The starting design is a 114-residue nanobody that lies against a largely helical surface of its target, a phage tail assembly protein from Pseudoalteromonas.

Target: MSKPEFKTVKLETPIARGEKTIEEIQLRKPKAGELRGLSLSDLLNLDVNAVTALLPRISDPILTKHDIDDLELDNLVTLAGEAANFFVPKSLKV

Starting nanobody: QVQLVESGGGLVQAGGSLRLSCAASGSLSIFVLTGWYRQAPGKQRELVAAISRLGRTFYADSVKGRFTLSRDNAKNTVYLQMNSLKPEDTAVYYCNVYLDESYWGQGTQVTVSS

Structure prediction before any mutation:
Amino acid sequence: MSKPEFKTVKLETPIARGEKTIEEIQLRKPKAGELRGLSLSDLLNLDVNAVTALLPRISDPILTKHDIDDLELDNLVTLAGEAANFFVPKSLKV
Amino acid sequence: QVQLVESGGGLVQAGGSLRLSCAASGSLSIFVLTGWYRQAPGKQRELVAAISRLGRTFYADSVKGRFTLSRDNAKNTVYLQMNSLKPEDTAVYYCNVYLDESYWGQGTQVTVSS
């Protein structure tokens, strides 16, 4: 086991972090342990609480709860959608 | 590949209404997200409204209470009902769907005159 599967997410509105900005976030496909306490249906429905719990576990740079609470809506929806995409069954993908 | 065709844009007086439609060439029920973005001249493109695969809707604060997103999976069409329009709503509106990558329509112009 060595390399995680991940996807690069370009942010429409960069996140300010001090003097730096974050323009892209790497999201890794979650491992089973990282889904502990989370409902797949909540994640597929972009539930804010579920997304806020999951994103810190799989993001690089790490998104904190504070970062997620401050996200512009478009960034939140984009990141939540990318996270949910990991769980769509392949039989449903075209 | 999915094709998206937007319609319903145009010129409207402030306080008026428009209904945007986006017809998809395939099933909308597979997409994690379906929705509308808009871009005014000289501004960043911004999310207006989105609906999740299971039907939860999200709205930008600037449009809450005035815009309603709905999806008709039988017709593979998503709608944006825009009421109480303001000059600030003037933009090109883009339909968007997401699964593994984003697919975009060509855009439809909405112009709200004062």
């Amino acid at each position: 086991m060595s390399k995680p599967e991940f996807k690069t997410v370009k942010l429409e509105t960069p996140i300010a972090r001090g003097e730096k900005t974050i323009e892209e976030i790497q999201l890794r496909k979650p491992k089973a342990g990282e889904l502990r306490g989370l409902s797949l249906s909540d994640l597929l429905n972009l539930d804010v609480n579920a997304v806020t719990a999951l994103l810190p576990r799989i993001s690089d740079p790490i998104l904190t709860k504070h970062d997620i609470d401050d996200l512009e809506l478009d960034n939140l929806v984009t990141l939540a959608g990318e996270a949910a995409n990991f769980f769509v069954p392949k039989s449903l993908k075209v | 590949q999915v094709q998206l065709v937007e319609s319903g844009g145009g010129l409207v007086q402030a306080g008026g209404s428009l209904r945007l439609s986006c017809a998809a060439s395939g099933s909308l029920s597979i997409f994690v997200l379906t929705g509308w973005y808009r871009q005014a001249p000289g501004k960043q493109r911004e999310l207006v409204a989105a609906i999740s695969r299971l039907g939860r809707t999200f709205y930008a604060d600037s449009v809450k209470g005035r815009f309603t997103l709905s999806r008709d999976n039988a017709k593979n069409t998503v709608y944006l009902q825009m009421n109480s329009l303001k000059p600030e709503d003037t933009a090109v509106y883009y339909c968007n769907v997401y699964l593994d990558e984003s697919y975009w329509g060509q855009g439809t112009q909405v112009t709200v005159s004062s």

All structures and changes in binding described here are predictions, not measurements. Numbering runs sequentially along each chain and follows no antibody scheme.

The nanobody's Leu33 (CDR1), Leu47 (framework) and Phe58 (CDR2) cover a hydrophobic patch formed by target Leu46, Leu73 and Val77. Binder Val32 rests on the target helix at Gly81, Ala84 and Asn85. In CDR2, Ser52, Leu54 and Arg56 surround target Asn45. In CDR3, Tyr98, Leu99 and Asp100 reach target Lys7, Glu82, Asn85, Val88 and Lys93. Each step modifies the working design, the best one so far.

## Step 1: D100E

With D100E in CDR3, predicted affinity is lower. The aspartate forms a salt bridge with target Lys93 and hydrogen bonds with Asn85 and, through its backbone, Lys7. Glutamate keeps the charge but adds a carbon, which may upset that geometry. The variant cannot be placed reliably on the target, so this remains an inference.

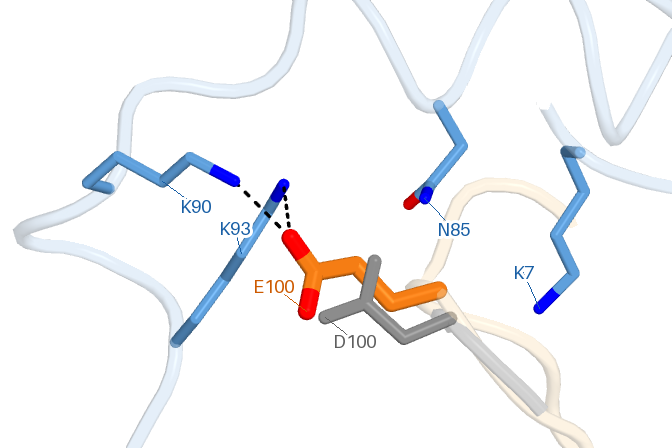
D100E beside target Lys7, Asn85, Lys90 and Lys93, with the old side chain gray, the new one orange and target residues blue. These views use one predicted model apiece and draw its polar contacts as dashes; the text goes by what most predictions agree on, which may be fewer bonds.

## Step 2: L99A and D100S

The CDR3 pair L99A and D100S comes out behind in the prediction. Binder Leu99 lies against target Val88 and Lys93, the lysine that also pairs with binder Asp100. The substitutions remove nonpolar surface and a negative charge at once. Either loss could matter, and no dependable structure emerges to distinguish them.

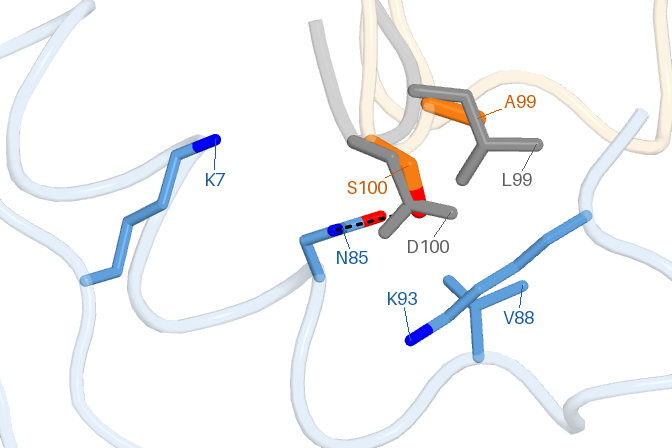
L99A and D100S with target Lys7, Asn85, Val88 and Lys93.

## Step 3: I30Y and F58Y

Combining I30Y in CDR1 with F58Y in CDR2 makes predicted binding much weaker. Binder Ile30 only grazes target Leu92 and Val94, whereas Phe58 sits on target Leu46 and Val77. A hydroxyl could be costly to bury in that patch, but the variant's placement is uncertain and either tyrosine may be responsible.

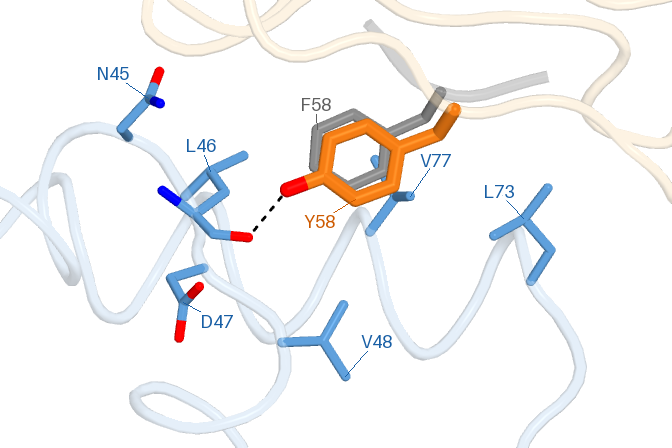
F58Y among target residues including Leu46, Leu73 and Val77.

## Step 4: L54F

L54F in CDR2 leaves predicted affinity about the same. Leucine touches target Ser41 and Asn45; phenylalanine touches Leu44 and Asn45 and adds a backbone hydrogen bond to the latter. The site appears to accept a larger hydrophobic group without rewarding it, and the working design keeps leucine.

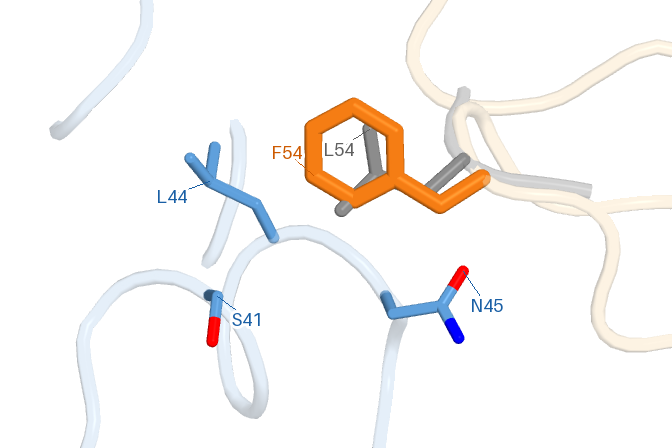
L54F beside target Ser41, Leu44 and Asn45.

## Step 5: V32T and R53F

The predicted effect of V32T in CDR1 with R53F in CDR2 is negative. Binder Val32 fits against target Gly81, Ala84 and Asn85, while Arg53 only brushes target Leu44 and Leu92. Threonine brings a hydroxyl to a largely nonpolar contact, and phenylalanine removes a charge. With no trustworthy model of this complex, the cause stays open.

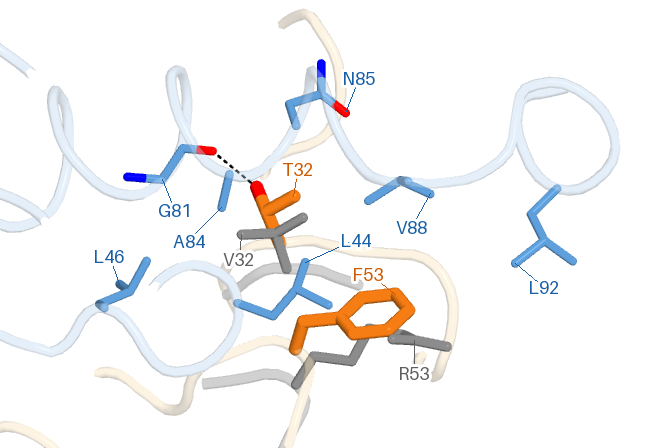
V32T and R53F with target residues including Leu44, Gly81, Ala84 and Leu92.

## Step 6: S52A and Y98L

A design carrying S52A in CDR2 and Y98L in CDR3 is predicted to bind more tightly, and it becomes the working design. Alanine stays against target Asn45 without serine's hydrogen bond. Leucine gives up tyrosine's hydrogen bonds to target Lys7 and Glu82 and settles on Gly81 and Glu82. New backbone hydrogen bonds join binder Gly55 to target Asn45 and binder Leu99 to target Asn85.

Polar groups must shed water to bond across an interface, so the lost bonds may have been worth little. The gain belongs to the pair, since neither substitution is tested alone.

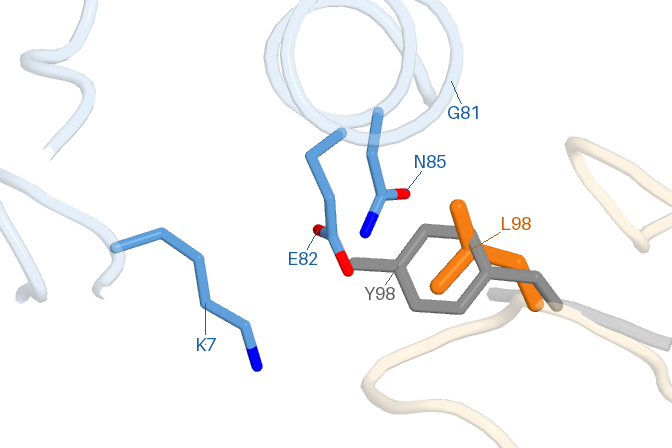
Y98L beside target Lys7, Gly81, Glu82 and Asn85.

## Step 7: I30Y and L98A

Predicted binding is weaker after I30Y and L98A. The CDR1 tyrosine makes fuller contact with target Leu92 than isoleucine does. In CDR3, however, alanine has no lasting contact where leucine covers target Gly81 and Glu82. It is plausibly too short to reach the helix, although the tyrosine may also carry a cost.

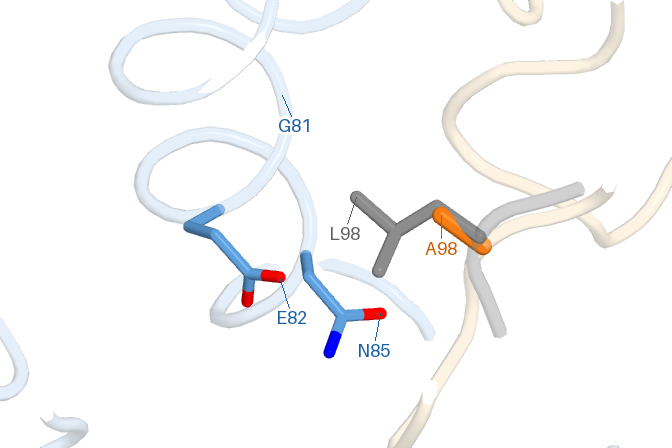
L98A with target Gly81, Glu82 and Asn85.

## Step 8: L54V

On its own, L54V lowers predicted affinity. The CDR2 leucine reaches target Ser41 and Asn45, while the valine variant has no well-defined binding position. Valine is shorter and branches next to the backbone. Since phenylalanine is tolerated here, reach or shape probably matters beyond hydrophobicity alone.

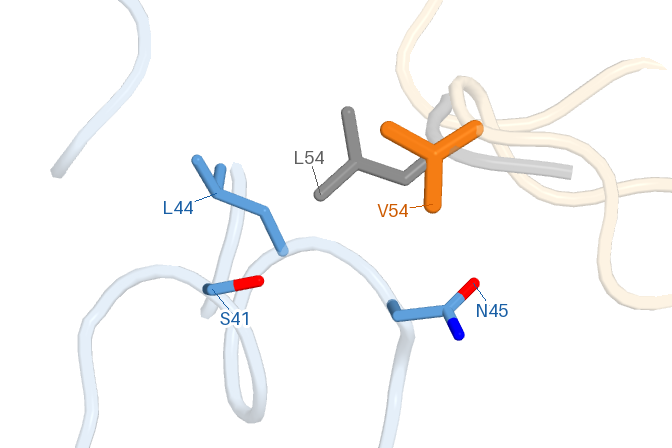
L54V near target Ser41, Leu44 and Asn45.

## Step 9: I30G and R56K

Together, I30G and R56K come out ahead in the prediction, and both are carried forward. In CDR1, glycine lightly touches target Val88 and Lys93 as well as Leu92, which isoleucine also grazes. In CDR2, lysine keeps the backbone hydrogen bond to target Asn45 but lacks arginine's salt bridge to Asp47. Binder Arg53 now leans on target Val88. Glycine's flexibility may help the loops settle, though the contacts do not clearly explain the gain.

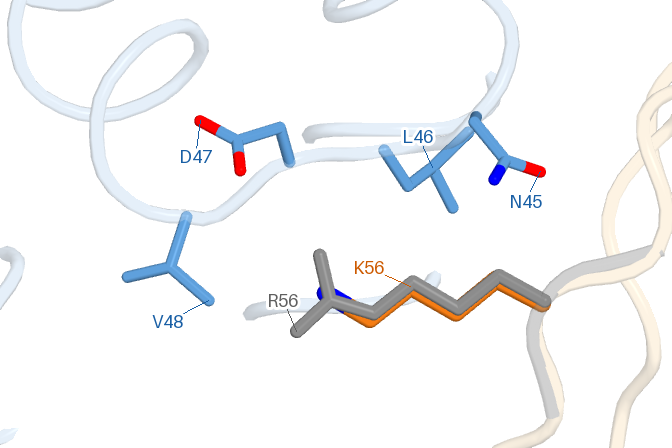
R56K beside target Asn45, Leu46, Asp47 and Val48.

## Step 10: V32Y and R53I

V32Y with R53I has a negative predicted effect. Like valine, tyrosine touches target Gly81 and Val88; it trades Asn85 for Ala84 and hydrogen-bonds to the Gly81 backbone. Isoleucine meets target Leu92 where arginine meets Val88. Elsewhere, binder Leu54 loses a backbone hydrogen bond to target Asn45, and binder Leu99 leaves target Lys93. Accommodating the new side chains may disturb neighboring contacts.

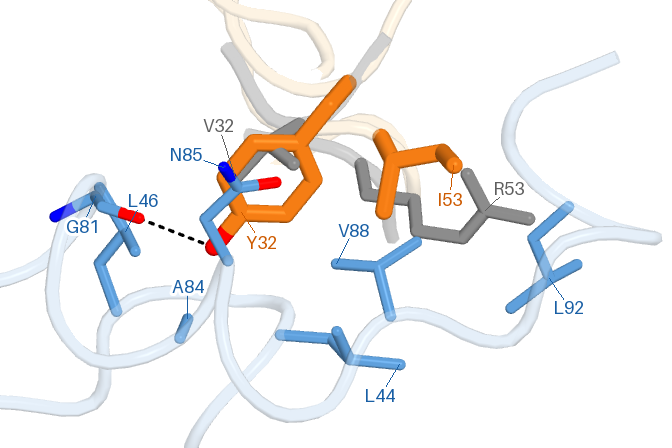
V32Y and R53I with target residues including Gly81, Ala84, Val88 and Leu92.

## Step 11: K56R and L98Y

Restoring two starting residues through K56R and L98Y gives far lower predicted affinity. Arginine regains its salt bridge with target Asp47, and tyrosine its hydrogen bond to target Glu82. However, tyrosine does not cover target Gly81 as leucine does, and packing shifts elsewhere, with both gains and losses. Additional polar contacts evidently need not make a better interface, though the two reversions cannot be judged separately.

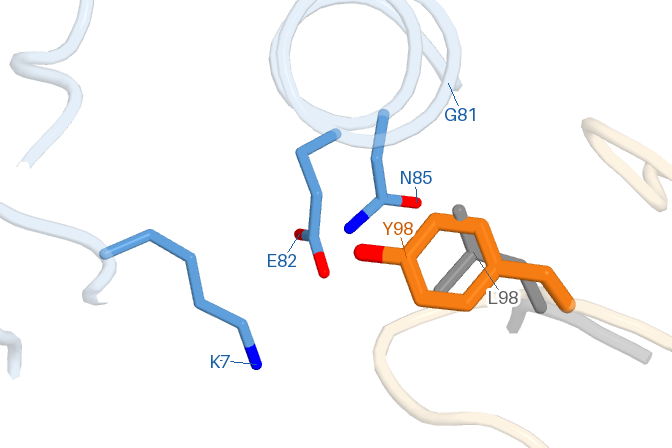
L98Y among target Lys7, Gly81, Glu82 and Asn85.

## Step 12: A52S and L98R

The variant with A52S and L98R is predicted to bind much more weakly. Serine recovers its hydrogen bond to target Asn45, and arginine lies on target Gly81 while forming a salt bridge with Glu82. Meanwhile, binder Arg53 leaves target Val88, and binder Leu54 loses its contact with target Leu44 and its backbone bond to Asn45. The new polar bonds may not repay the cost of shedding water and loosening CDR2.

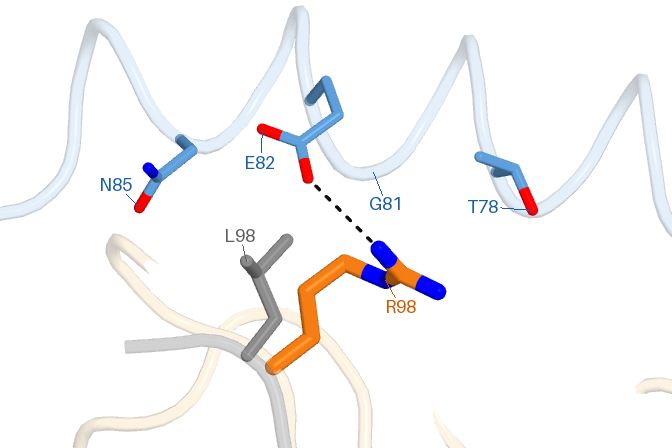
L98R beside target Thr78, Gly81, Glu82 and Asn85.

## Step 13: K56L and L99H

K56L in CDR2 and L99H in CDR3 put the design far behind in the prediction. Both original residues make backbone hydrogen bonds, lysine to target Asn45 and leucine to target Asn85. Leucine also lies along target Lys93, whose hydrocarbon stretch may suit histidine less well. The variant's binding position is uncertain, and replacing the binder's lysine could matter just as much.

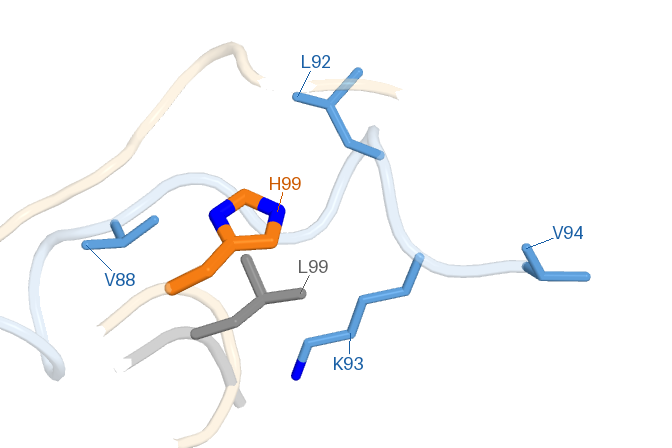
L99H with target Val88, Leu92, Lys93 and Val94.

## Step 14: G55P and D100G

Predicted affinity is lower with G55P and D100G. The CDR2 glycine makes a backbone hydrogen bond to target Asn45; proline, which has no backbone NH and restricts loop shape, hardly touches it. In CDR3, the new glycine replaces aspartate's light contacts with a backbone bond to target Asn85, but binder Leu99 loses its own. Proline is a plausible cause, although it is not isolated.

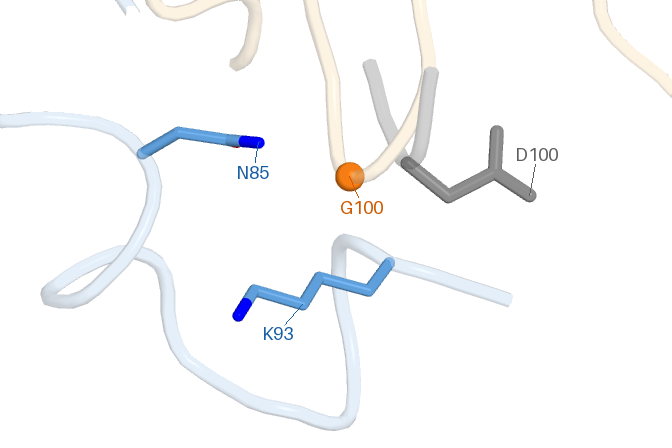
D100G near target Asn85 and Lys93.

## Step 15: S29D and G30R

The CDR1 substitutions S29D and G30R leave predicted binding essentially unchanged, and neither is kept. Aspartate loses serine's faint contact with target Leu92. Arginine hydrogen-bonds to the backbone of target Val94, beyond the residues that glycine brushes. Chain ends are often mobile, so a bond to this last target residue may be worth little.

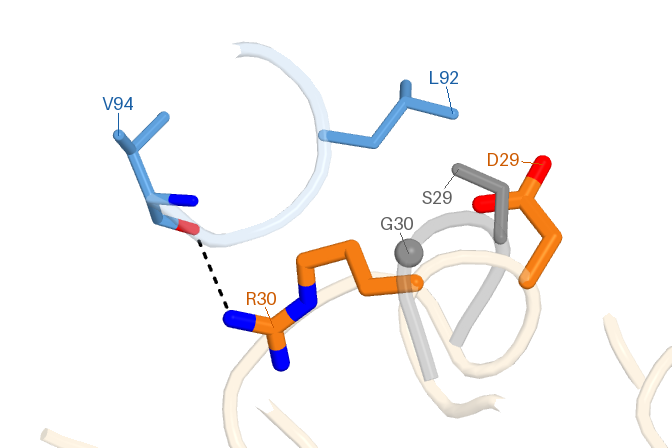
S29D and G30R beside target Leu92 and Val94.

## Step 16: L33V

With L33V in CDR1, predicted binding is stronger, and valine joins the working design. Leucine presses on target Val77, whereas valine only skims Leu46, Val77 and Gly81. The added contacts lie elsewhere: binder Val32 meets target Ala84, and binder Ala52 meets target Leu46. The smaller side chain may let its neighbors sit closer to the target.

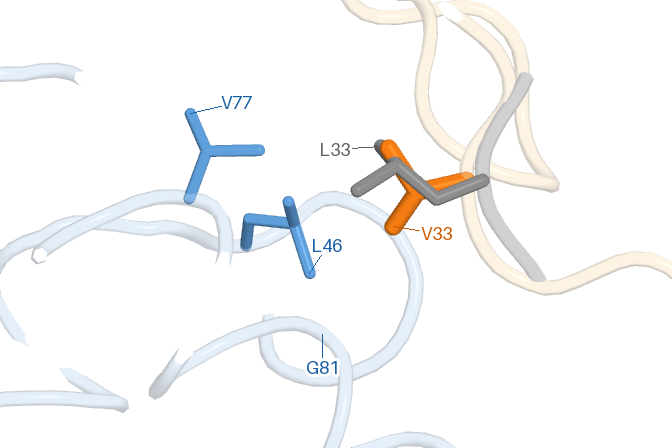
L33V with target Leu46, Val77 and Gly81.

## Step 17: V33M and L54F

The predicted effect of V33M with L54F is negative. Methionine makes fuller contact than valine with target Leu46 and Val77. Phenylalanine retains leucine's contacts with target Ser41 and Leu44, adding packing and a backbone bond at Asn45. Yet binder Val32 loses target Ala84 and Val88, and binder Arg53 also leaves Val88. Because L54F is neutral in an earlier background, methionine's bulk is the likelier cause, perhaps holding the surfaces apart.

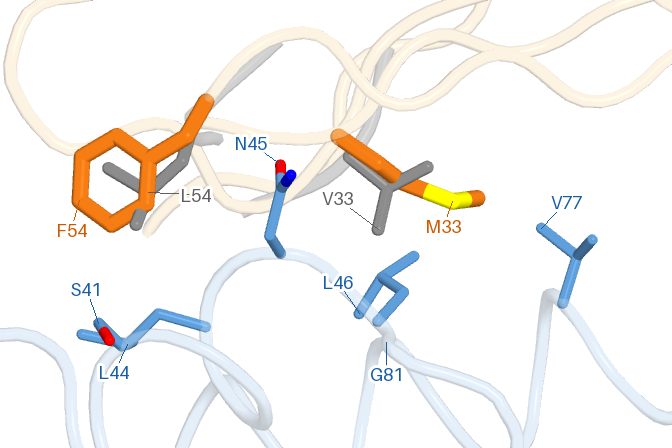
V33M and L54F among target Ser41, Leu44, Asn45, Leu46, Val77 and Gly81.

## The resulting design and the target's preferences

The best design overall is the one from step 16, carrying I30G, L33V, S52A, R56K and Y98L. Its predicted binding is much stronger than that of the starting nanobody, and its interface is modelled with confidence.

Final nanobody: QVQLVESGGGLVQAGGSLRLSCAASGSLSGFVVTGWYRQAPGKQRELVAAIARLGKTFYADSVKGRFTLSRDNAKNTVYLQMNSLKPEDTAVYYCNVLLDESYWGQGTQVTVSS

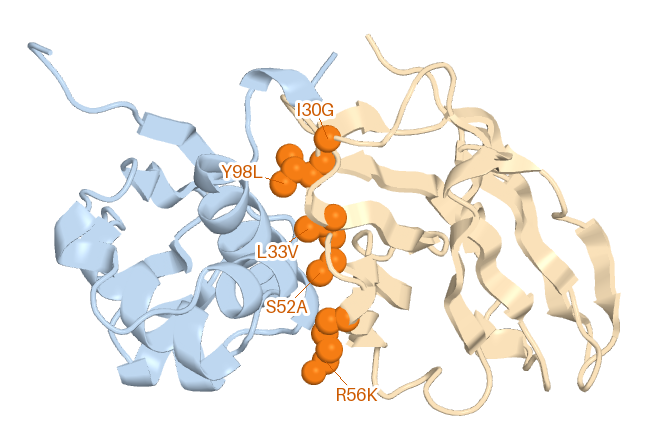
The whole final complex, with the target pale blue, the binder pale orange and side chains that differ from the start as orange spheres.

The predictions favor a close, mostly nonpolar fit. Binder Leu47 and Phe58 cover the patch around target Leu73 and Val77, while binder Val32 and Leu98 lie over target Gly81, where the absence of a side chain exposes the helix. Binder position 33 does best with compact valine, the only gain traced to a single substitution. Position 54, facing target Ser41 and Leu44, accepts leucine or phenylalanine but fares worse with valine.

Around target Asn45, the favored CDR2 has a small Ala52 and backbone hydrogen bonds from Gly55 and Lys56. In CDR3, Leu99 bonds through its backbone to target Asn85 and joins Asp100 against target Lys93. At the edge, binder Gly30 makes a backbone hydrogen bond with target Leu92. Most of these preferences come from paired substitutions and are less certain individually.

The predictions argue against lengthening binder Asp100 to glutamate, and against combinations that add bulk at binder positions 32 or 33, polarity at 58 or 99, or proline at 55. They also disfavor the combinations that gain side-chain hydrogen bonds or salt bridges at 52, 56 and 98. On this surface, they favor modestly sized nonpolar side chains supported by hydrogen bonds from the loop backbones.